Substitutions in a minibinder against a bacterial FeS cluster assembly protein

The target was a bacterial FeS cluster assembly protein.

Target sequence: MDTTNVETQAPVITLTDAAVKEIKRLINVQGIEEGGLRLGVKGGGCSGLSYTINFDDKIGQYDQVYEINGVKVIIDTKSAIYLQGTQLDYQKDLMGGNFKFLNPNANKTCGCGESFSA

Starting binder sequence: SARRMFVRHFVNLMAKWLTIAQNAKSLDTKKEALNFLLDMLEDYNEFREDFEKGGMTKKQAATVRRVMREAKEVEREIAAAQ

Predicted complex (target, then binder):
């Protein structure tokens, strides 16, 4: 773990091999050598919370940064609480591919895994 | 349990943001900390029943009430300084 980051006992989130492969492909395609995957949770809406996925090269003072299988993952402090124990997967079918958040602590999720309730 | 742990971390983080907002020397830092706190309070208010069903203790509930009250005090302090 980088000495400039908040130290944790274990990563808040895990990434499947499929997710790691796709994330590395996207980072390479977008040319973001110093960037990472920013994962987050935003509130609001009738059904609850939504997951966010972005590629970002900015790391704030209150971000937690993890190195997971060669992927830099950036999570703000609040989002880390919501994402604790979540697995990020990438699922490919005939219609293309989608990232899926598998959160065992969520009370309810949408069918696509893009929103949940705490 | 995972739910009780979630509630504990959430309440503790709200209290931490409040302390930062109350003690910050610069107005910019006060505003930043308060904004993080208010964002968490929005979540809390929207999902209050889920927090309470998640094993929220009386002490944690009292902490949240204090955080709400004192956040308003910080808001007034910031408004007066602008």
């Amino acid at each position: 773990m980088d000495t400039t980051n908040v130290e944790t006992q274990a990563p808040v989130i895990t990434l499947t091999d499929a997710a790691v492969k796709e994330i590395k492909r996207l980072i390479n395609v977008q040319g973001i050598e110093e960037g990472g995957l920013r994962l987050g949770v935003k509130g609001g809406g009738c059904s609850g919370l939504s997951y966010t996925i972005n590629f970002d090269d900015k790391i704030g003072q209150y971000d937690q940064v993890y190195e997971i299988n060669g992927v830099k993952v950036i999570i703000d402090t609040k989002s880390a609480i919501y994402l604790q124990g979540t697995q990020l997967d990438y699922q490919k079918d005939l219609m293309g591919g989608n990232f899926k958040f598998l959160n065992p602590n969520a009370n309810k999720t949408c069918g696509c895994g893009e929103s949940f309730s705490a | 349990s995972a739910r009780r742990m979630f509630v504990r971390h959430f309440v503790n983080l709200m209290a931490k943001w409040l302390t930062i907002a109350q003690n910050a020397k610069s107005l910019d830092t006060k505003k930043e900390a308060l904004n993080f706190l208010l964002d968490m309070l929005e979540d809390y208010n929207e999902f209050r029943e889920d927090f309470e069903k998640g094993g929220m203790t009386k002490k944690q509930a009292a902490t949240v009430r204090r955080v709400m009250r004192e956040a308003k005090e910080v808001e007034r302090e910031i408004a007066a300084a602008q």

All structures and effects on binding were computed predictions, not measurements.

(1) Predicted affinity after the substitution of binder Arg3 to Ile stood below that of the running best, the starting design. Arg3, in helix 1, had hydrogen-bonded to the backbone of target Ala118. The variant could not be placed reliably on the target, but an isoleucine side chain cannot donate that bond, which may explain the loss.

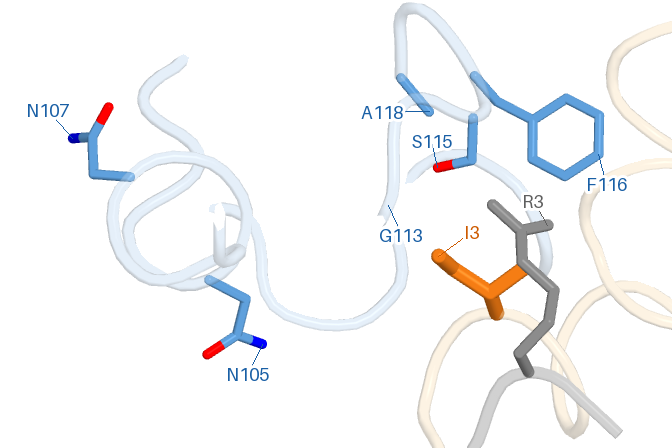
Binder Arg3 to Ile, with the old side chain in gray, the new one in orange and target residues, including Ser115, Phe116 and Ala118, in blue. Here and below, any dashes link polar atoms that lie close in one sampled model; some don't hold up in repeat predictions, and the text doesn't count them.

(2) Following Phe10 to Asp, the binder's computed affinity for the target decreased sharply from that of the running best. Phe10, in helix 1, had rested against target Tyr82, and no dependable pose emerged with aspartate. Replacing an aromatic ring with a small charged group probably removed nonpolar packing and made the position costly to bury.

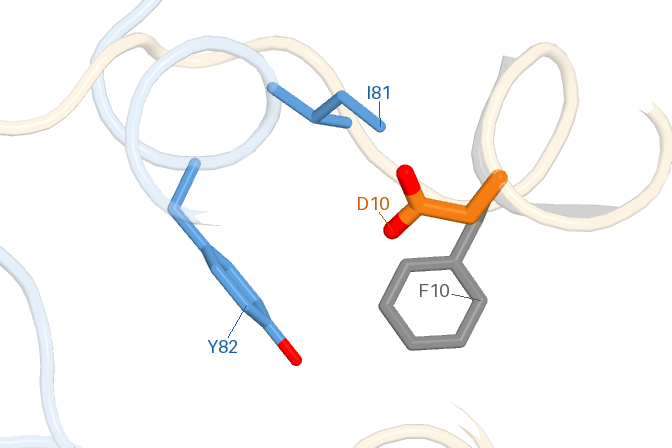
Binder Phe10 to Asp, overlaid on the earlier design's pose, with target Ile81 and Tyr82.

(3) In this design, Phe10 to Trp and Trp17 to Met rendered the modelled binder far less sticky toward the target than the running best. These helix 1 residues had contacted target Tyr82 and Tyr62, respectively, and the new contacts were uncertain. The larger indole may have fitted poorly at position 10, although the effects of the two substitutions could not be separated.

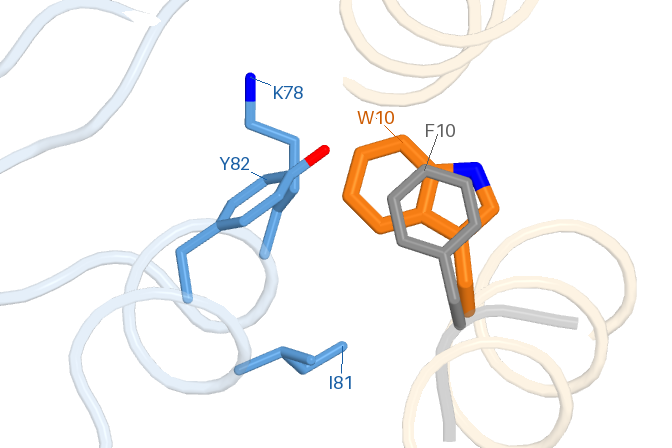
Binder Phe10 to Trp, with target Lys78, Ile81 and Tyr82.

(4) Leu13 to Asn amounted to a large predicted setback against the running best. Leu13, in helix 1, had lain against Thr77 and Ile81 on a target helix. The variant's placement was unreliable, but a polar amide would presumably cover the nonpolar parts of those residues less well than leucine.

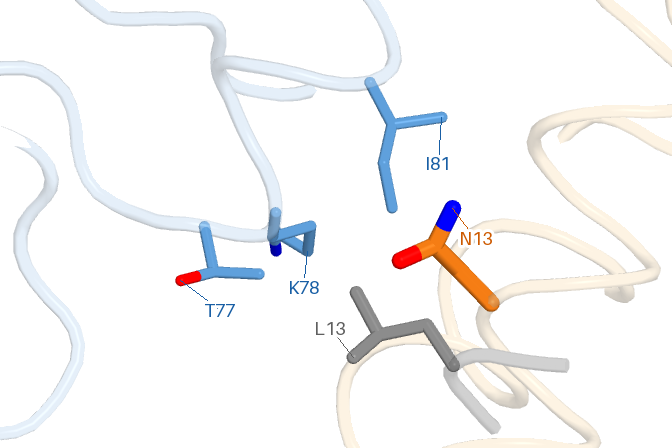
Binder Leu13 to Asn, with target Thr77, Lys78 and Ile81.

(5) Computed affinity after Met40 to Trp stood far below that of the running best. Met40, in binder helix 2, had packed against target Lys78, and the variant gave no trustworthy complex. A slender, flexible methionine can adapt to a lysine side chain, whereas the rigid indole may have crowded it.

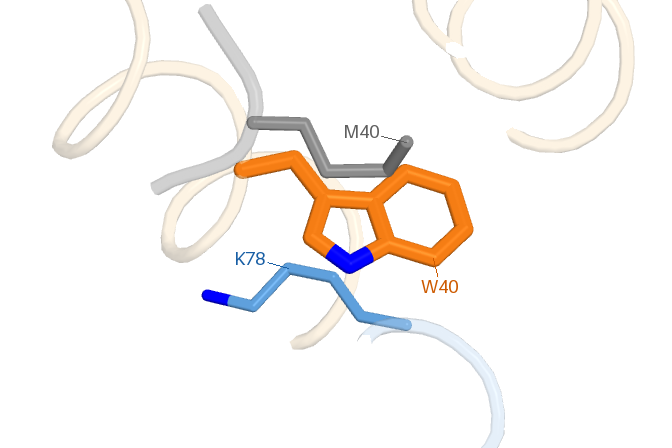
Binder Met40 to Trp, with target Lys78.

(6) Following Glu46 to Ser, predicted affinity was maintained at about the level of the running best. Glu46, in binder helix 2, had only grazed target Gly44 in a loop, and serine made no persistent contact. The glutamate therefore appeared to contribute little. The substitution was not carried forward.

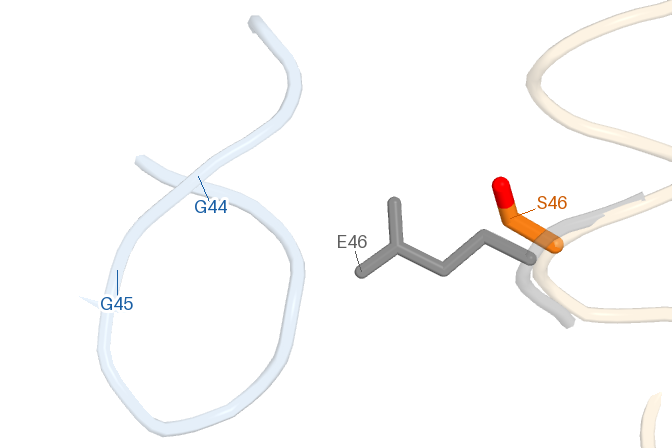
Binder Glu46 to Ser, with target Gly44 and Gly45.

(7) Together, Leu13 to Gln and Glu46 to Gln left the binder less sticky than the running best in the prediction. Leu13 had contacted target Thr77 and Ile81, Glu46 had brushed target Gly44, and neither glutamine could be located with confidence. Because position 46 had tolerated serine, the polar group at position 13 was the likelier cause, though it was not tested alone.

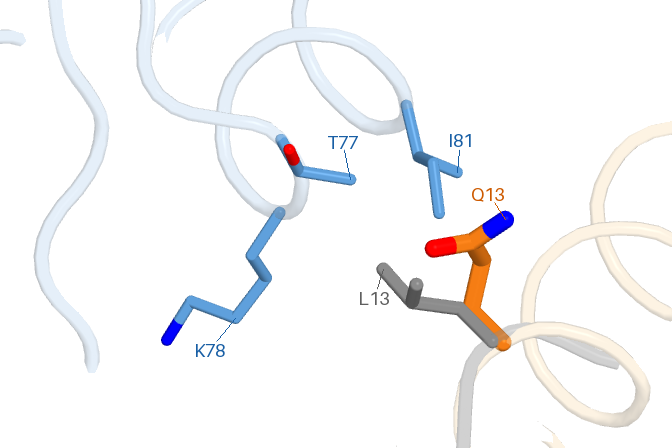
Binder Leu13 to Gln, overlaid on the earlier design's pose, with target Thr77, Lys78 and Ile81.

(8) The computed result for Asp39 to Glu was a large setback relative to the running best. Asp39, in binder helix 2, had formed a salt bridge with target Lys78, and the variant had no well-defined binding mode. Glutamate keeps the charge but adds a methylene group, suggesting that the position of the carboxylate mattered and that charge alone was insufficient.

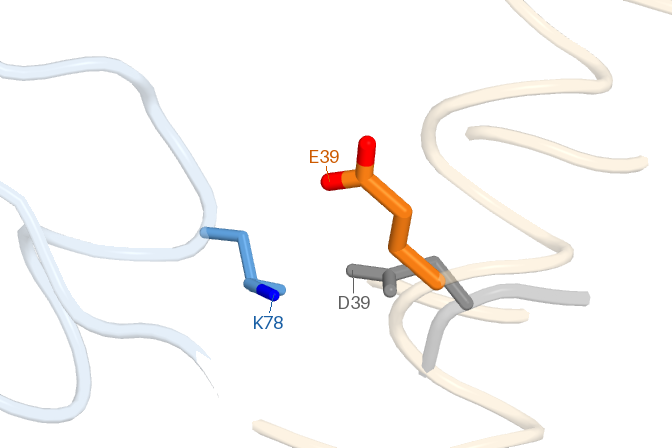
Binder Asp39 to Glu, with target Lys78.

(9) Expected affinity after Leu13 to Ile stood far below that of the running best. The model could not establish whether the packing against target Thr77 and Ile81 survived. Isoleucine matches leucine in size and nonpolar character but branches closer to the backbone. Taken with the asparagine and glutamine designs, this suggested that the site depended on leucine's shape as well as its hydrophobicity.

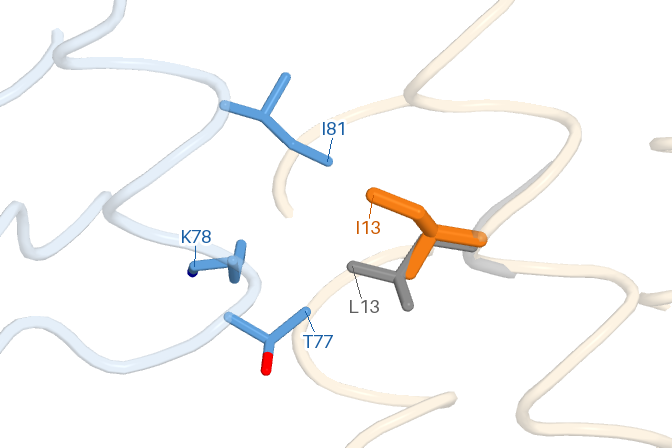
Binder Leu13 to Ile, overlaid on the earlier design's pose, with target Thr77, Lys78 and Ile81.

(10) Following Phe10 to Thr, modelled affinity decreased greatly relative to the running best, which was still the starting design. No reliable pose was obtained, but threonine was probably too short to replace the ring against target Tyr82. Its being uncharged suggested that the loss with aspartate had involved more than charge.

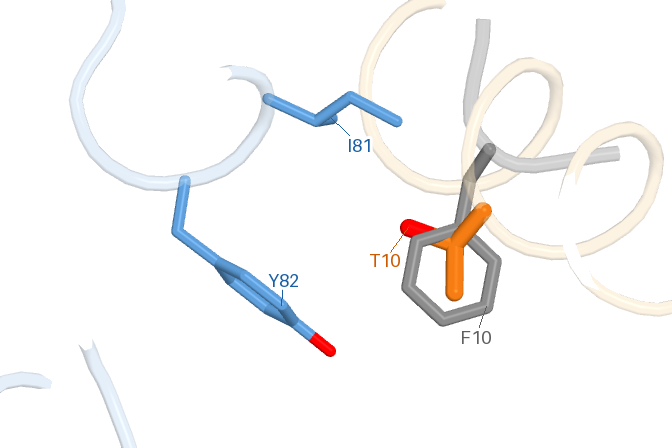
Binder Phe10 to Thr, with target Ile81 and Tyr82.

(11) In this design, Trp17 to Val was predicted to render the binder stickier than the running best. Trp17, in helix 1, had packed against Tyr62 in a target loop, which valine scarcely reached. Elsewhere, binder Phe10 and Phe36 both gained contact with target Lys78. Removing the bulky indole may have let the helices settle more favorably around that lysine. This design became the running best.

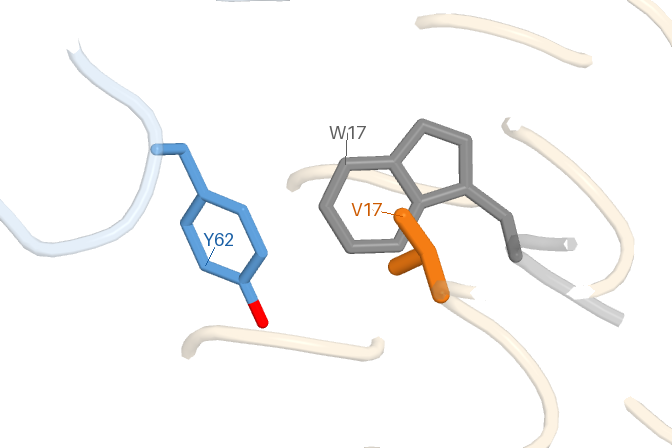
Binder Trp17 to Val, with target Tyr62.

(12) His9 to Arg amounted to a predicted improvement on the running best. Both side chains, in binder helix 1, lay against target Ile81, so the contacts did not explain the gain. Arginine's long aliphatic stem can cover a nonpolar neighbor while its charge stays solvated, but that remained conjecture here. Arg9 was carried forward with Val17.

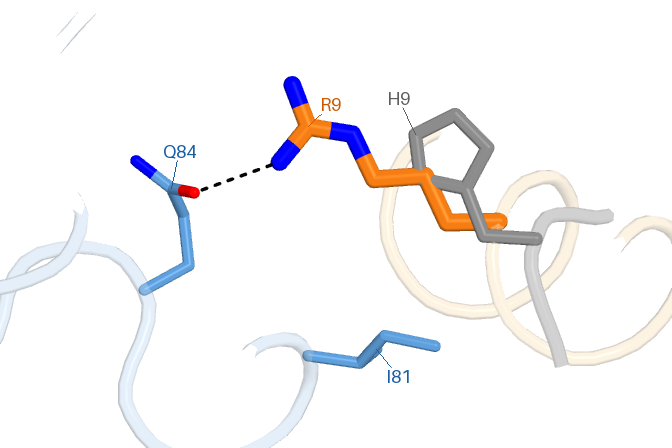
Binder His9 to Arg, with target Ile81 and Gln84.

(13) Predicted affinity after Phe36 to Pro stood far below that of the running best. Phe36, in binder helix 2, had spanned target Tyr62 and Lys78, and the variant could not be positioned with any certainty. Proline lacks both the aromatic ring and a backbone amide hydrogen, so it may have distorted the helix as well as removing packing.

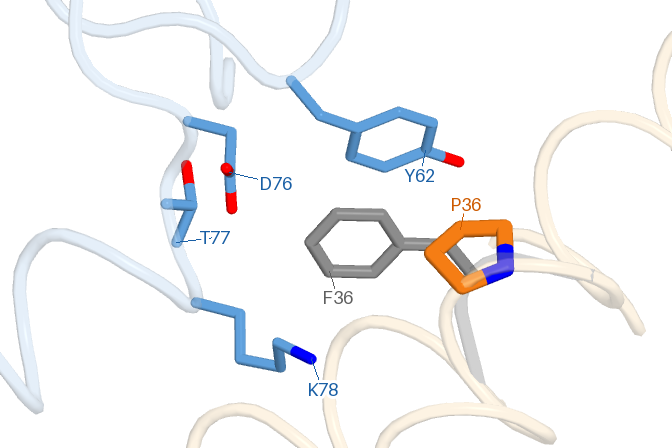
Binder Phe36 to Pro, overlaid on the earlier design's pose, with target Tyr62, Asp76, Thr77 and Lys78.

(14) Following Phe47 to Met and Lys53 to Arg, both in binder helix 2, computed affinity decreased from that of the running best. Phe47 had contacted target Gly48 and Leu49, whereas methionine contacted Leu49 and Tyr82. Position 53 had no lasting target contact with either side chain. Binder Glu32 gained packing against target Tyr62 and binder Asp43 a hydrogen bond to the backbone of target Gly43, while binder Phe6 lost contact with target Phe116. These mixed changes did not identify a cause, and the pair was not retained.

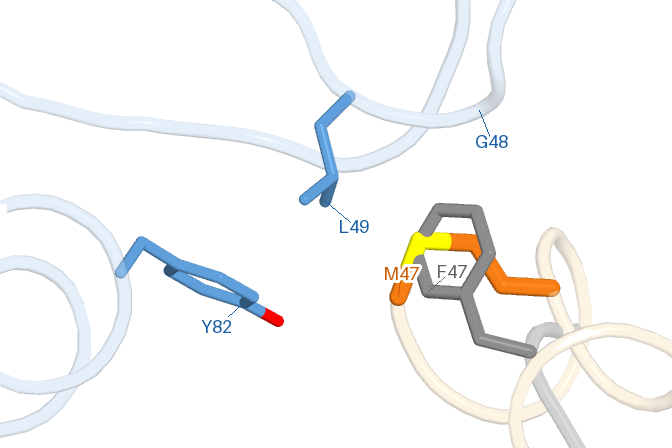
Binder Phe47 to Met, with target Gly48, Leu49 and Tyr82.

(15) In combination, Asp39 to Thr and Asp43 to Leu rendered the modelled binder far less sticky than the running best. Both helix 2 aspartates had formed salt bridges with target Lys78. Asp43 had also packed against that lysine and target Tyr82, and hydrogen-bonded to the tyrosine. The new arrangement was unresolved. Depriving Lys78 of its acidic partners was a plausible cause, although the share of each substitution was unknown.

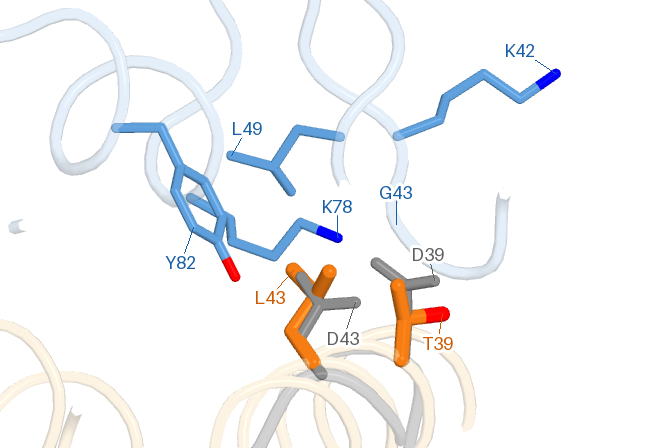
Binder Asp39 to Thr and Asp43 to Leu, overlaid on the earlier design's pose, with target residues including Gly43, Lys78 and Tyr82.

(16) The computed result for Ile20 to Asp was an improvement over the running best. Ile20, in binder helix 1, had only skimmed target Gln61 and Tyr62, whereas aspartate packed against Tyr62 and hydrogen-bonded to it. Binder Thr29 gained a backbone hydrogen bond to target Gln61, and binder Glu32 packed against Gln61 and bonded to its backbone. These polar contacts with the loop apparently outweighed the loss of contact between binder Phe6 and target Phe116. Asp20 was carried forward.

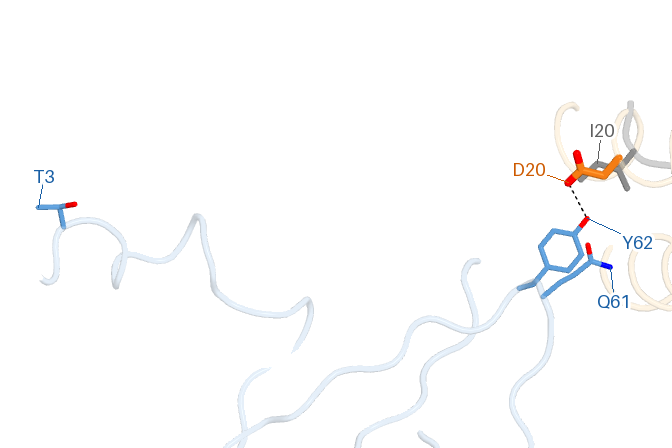
Binder Ile20 to Asp, with target Thr3, Gln61 and Tyr62.

(17) Predicted affinity after Glu32 to Val and Phe47 to Met, both in binder helix 2, stood above that of the running best. Position 32 exchanged its contacts with target Gln61 for packing against target Tyr62, whose ring suits a nonpolar partner. Position 47 moved from target Gly43 and Gly44, where phenylalanine had by then lain, to Leu49 and Tyr82. Binder Arg3 and Asp43 gained hydrogen bonds to the backbones of target Ala118 and Gly43, respectively, while binder Thr29 lost its bond to Gln61. The contrast with design 14, which also contained Met47, could reflect Val32, Asp20 or the absence of Arg53, so neither substitution could be credited alone. Both were kept.

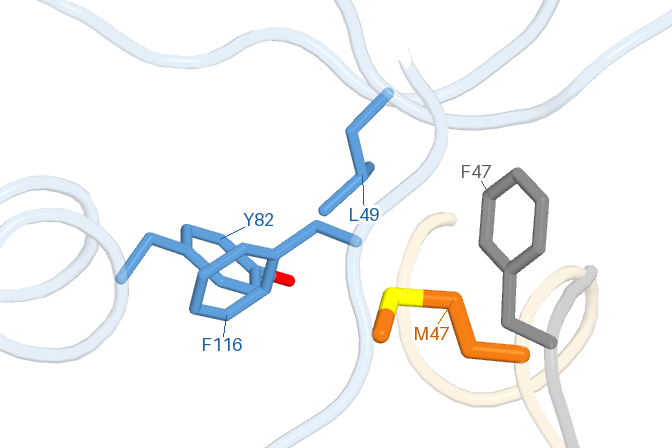
Binder Phe47 to Met, with the old binder overlaid on the new pose, beside target Leu49, Tyr82 and Phe116.

Design 17 was the best overall, carrying His9 to Arg, Trp17 to Val, Ile20 to Asp, Glu32 to Val and Phe47 to Met. Its predicted binding was far better than that of the starting design, and its interface was modelled with confidence.

Final binder sequence: SARRMFVRRFVNLMAKVLTDAQNAKSLDTKKVALNFLLDMLEDYNEMREDFEKGGMTKKQAATVRRVMREAKEVEREIAAAQ

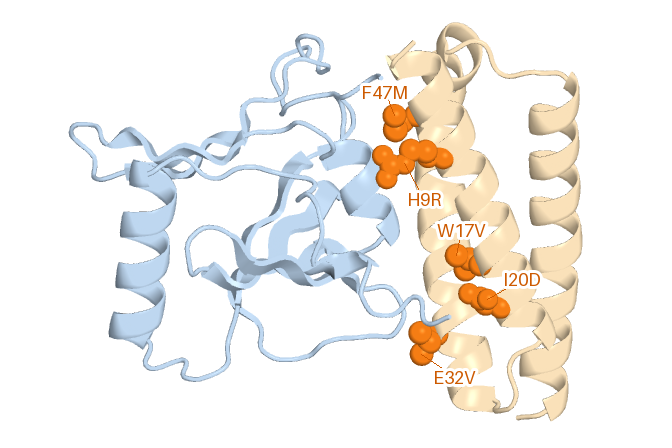
The whole final complex, with the target in pale blue, the binder in pale orange and side chains that differ from the start as orange spheres.

The predictions favored a binder that surrounded target Lys78 with short acidic side chains, Asp39 and Asp43, and with nonpolar packing from Phe10, Leu13, Phe36 and Met40. Nearby, target Ile81 was covered by binder Phe6, Arg9 and Leu13, with arginine preferred to histidine at position 9. Target Tyr82 met binder Phe6, Phe10 and Met47 and hydrogen-bonded to binder Asp43. Around target Tyr62, the favored arrangement was a small nonpolar residue at binder position 17 and a hydrogen-bonding aspartate at 20, with further packing from Val32, Ala33 and Phe36. Val32 and Met47 were supported only as a pair. At binder position 3, an arginine able to bond to the backbone of target Ala118 was preferred to isoleucine.

The predictions disfavored small or polar replacements for binder Phe10, polar or β-branched replacements for Leu13, proline at 36, tryptophan at 40, a longer acid at 39 and the joint removal of the acids at 39 and 43. Around target Lys78, even chemically conservative substitutions carried large predicted costs.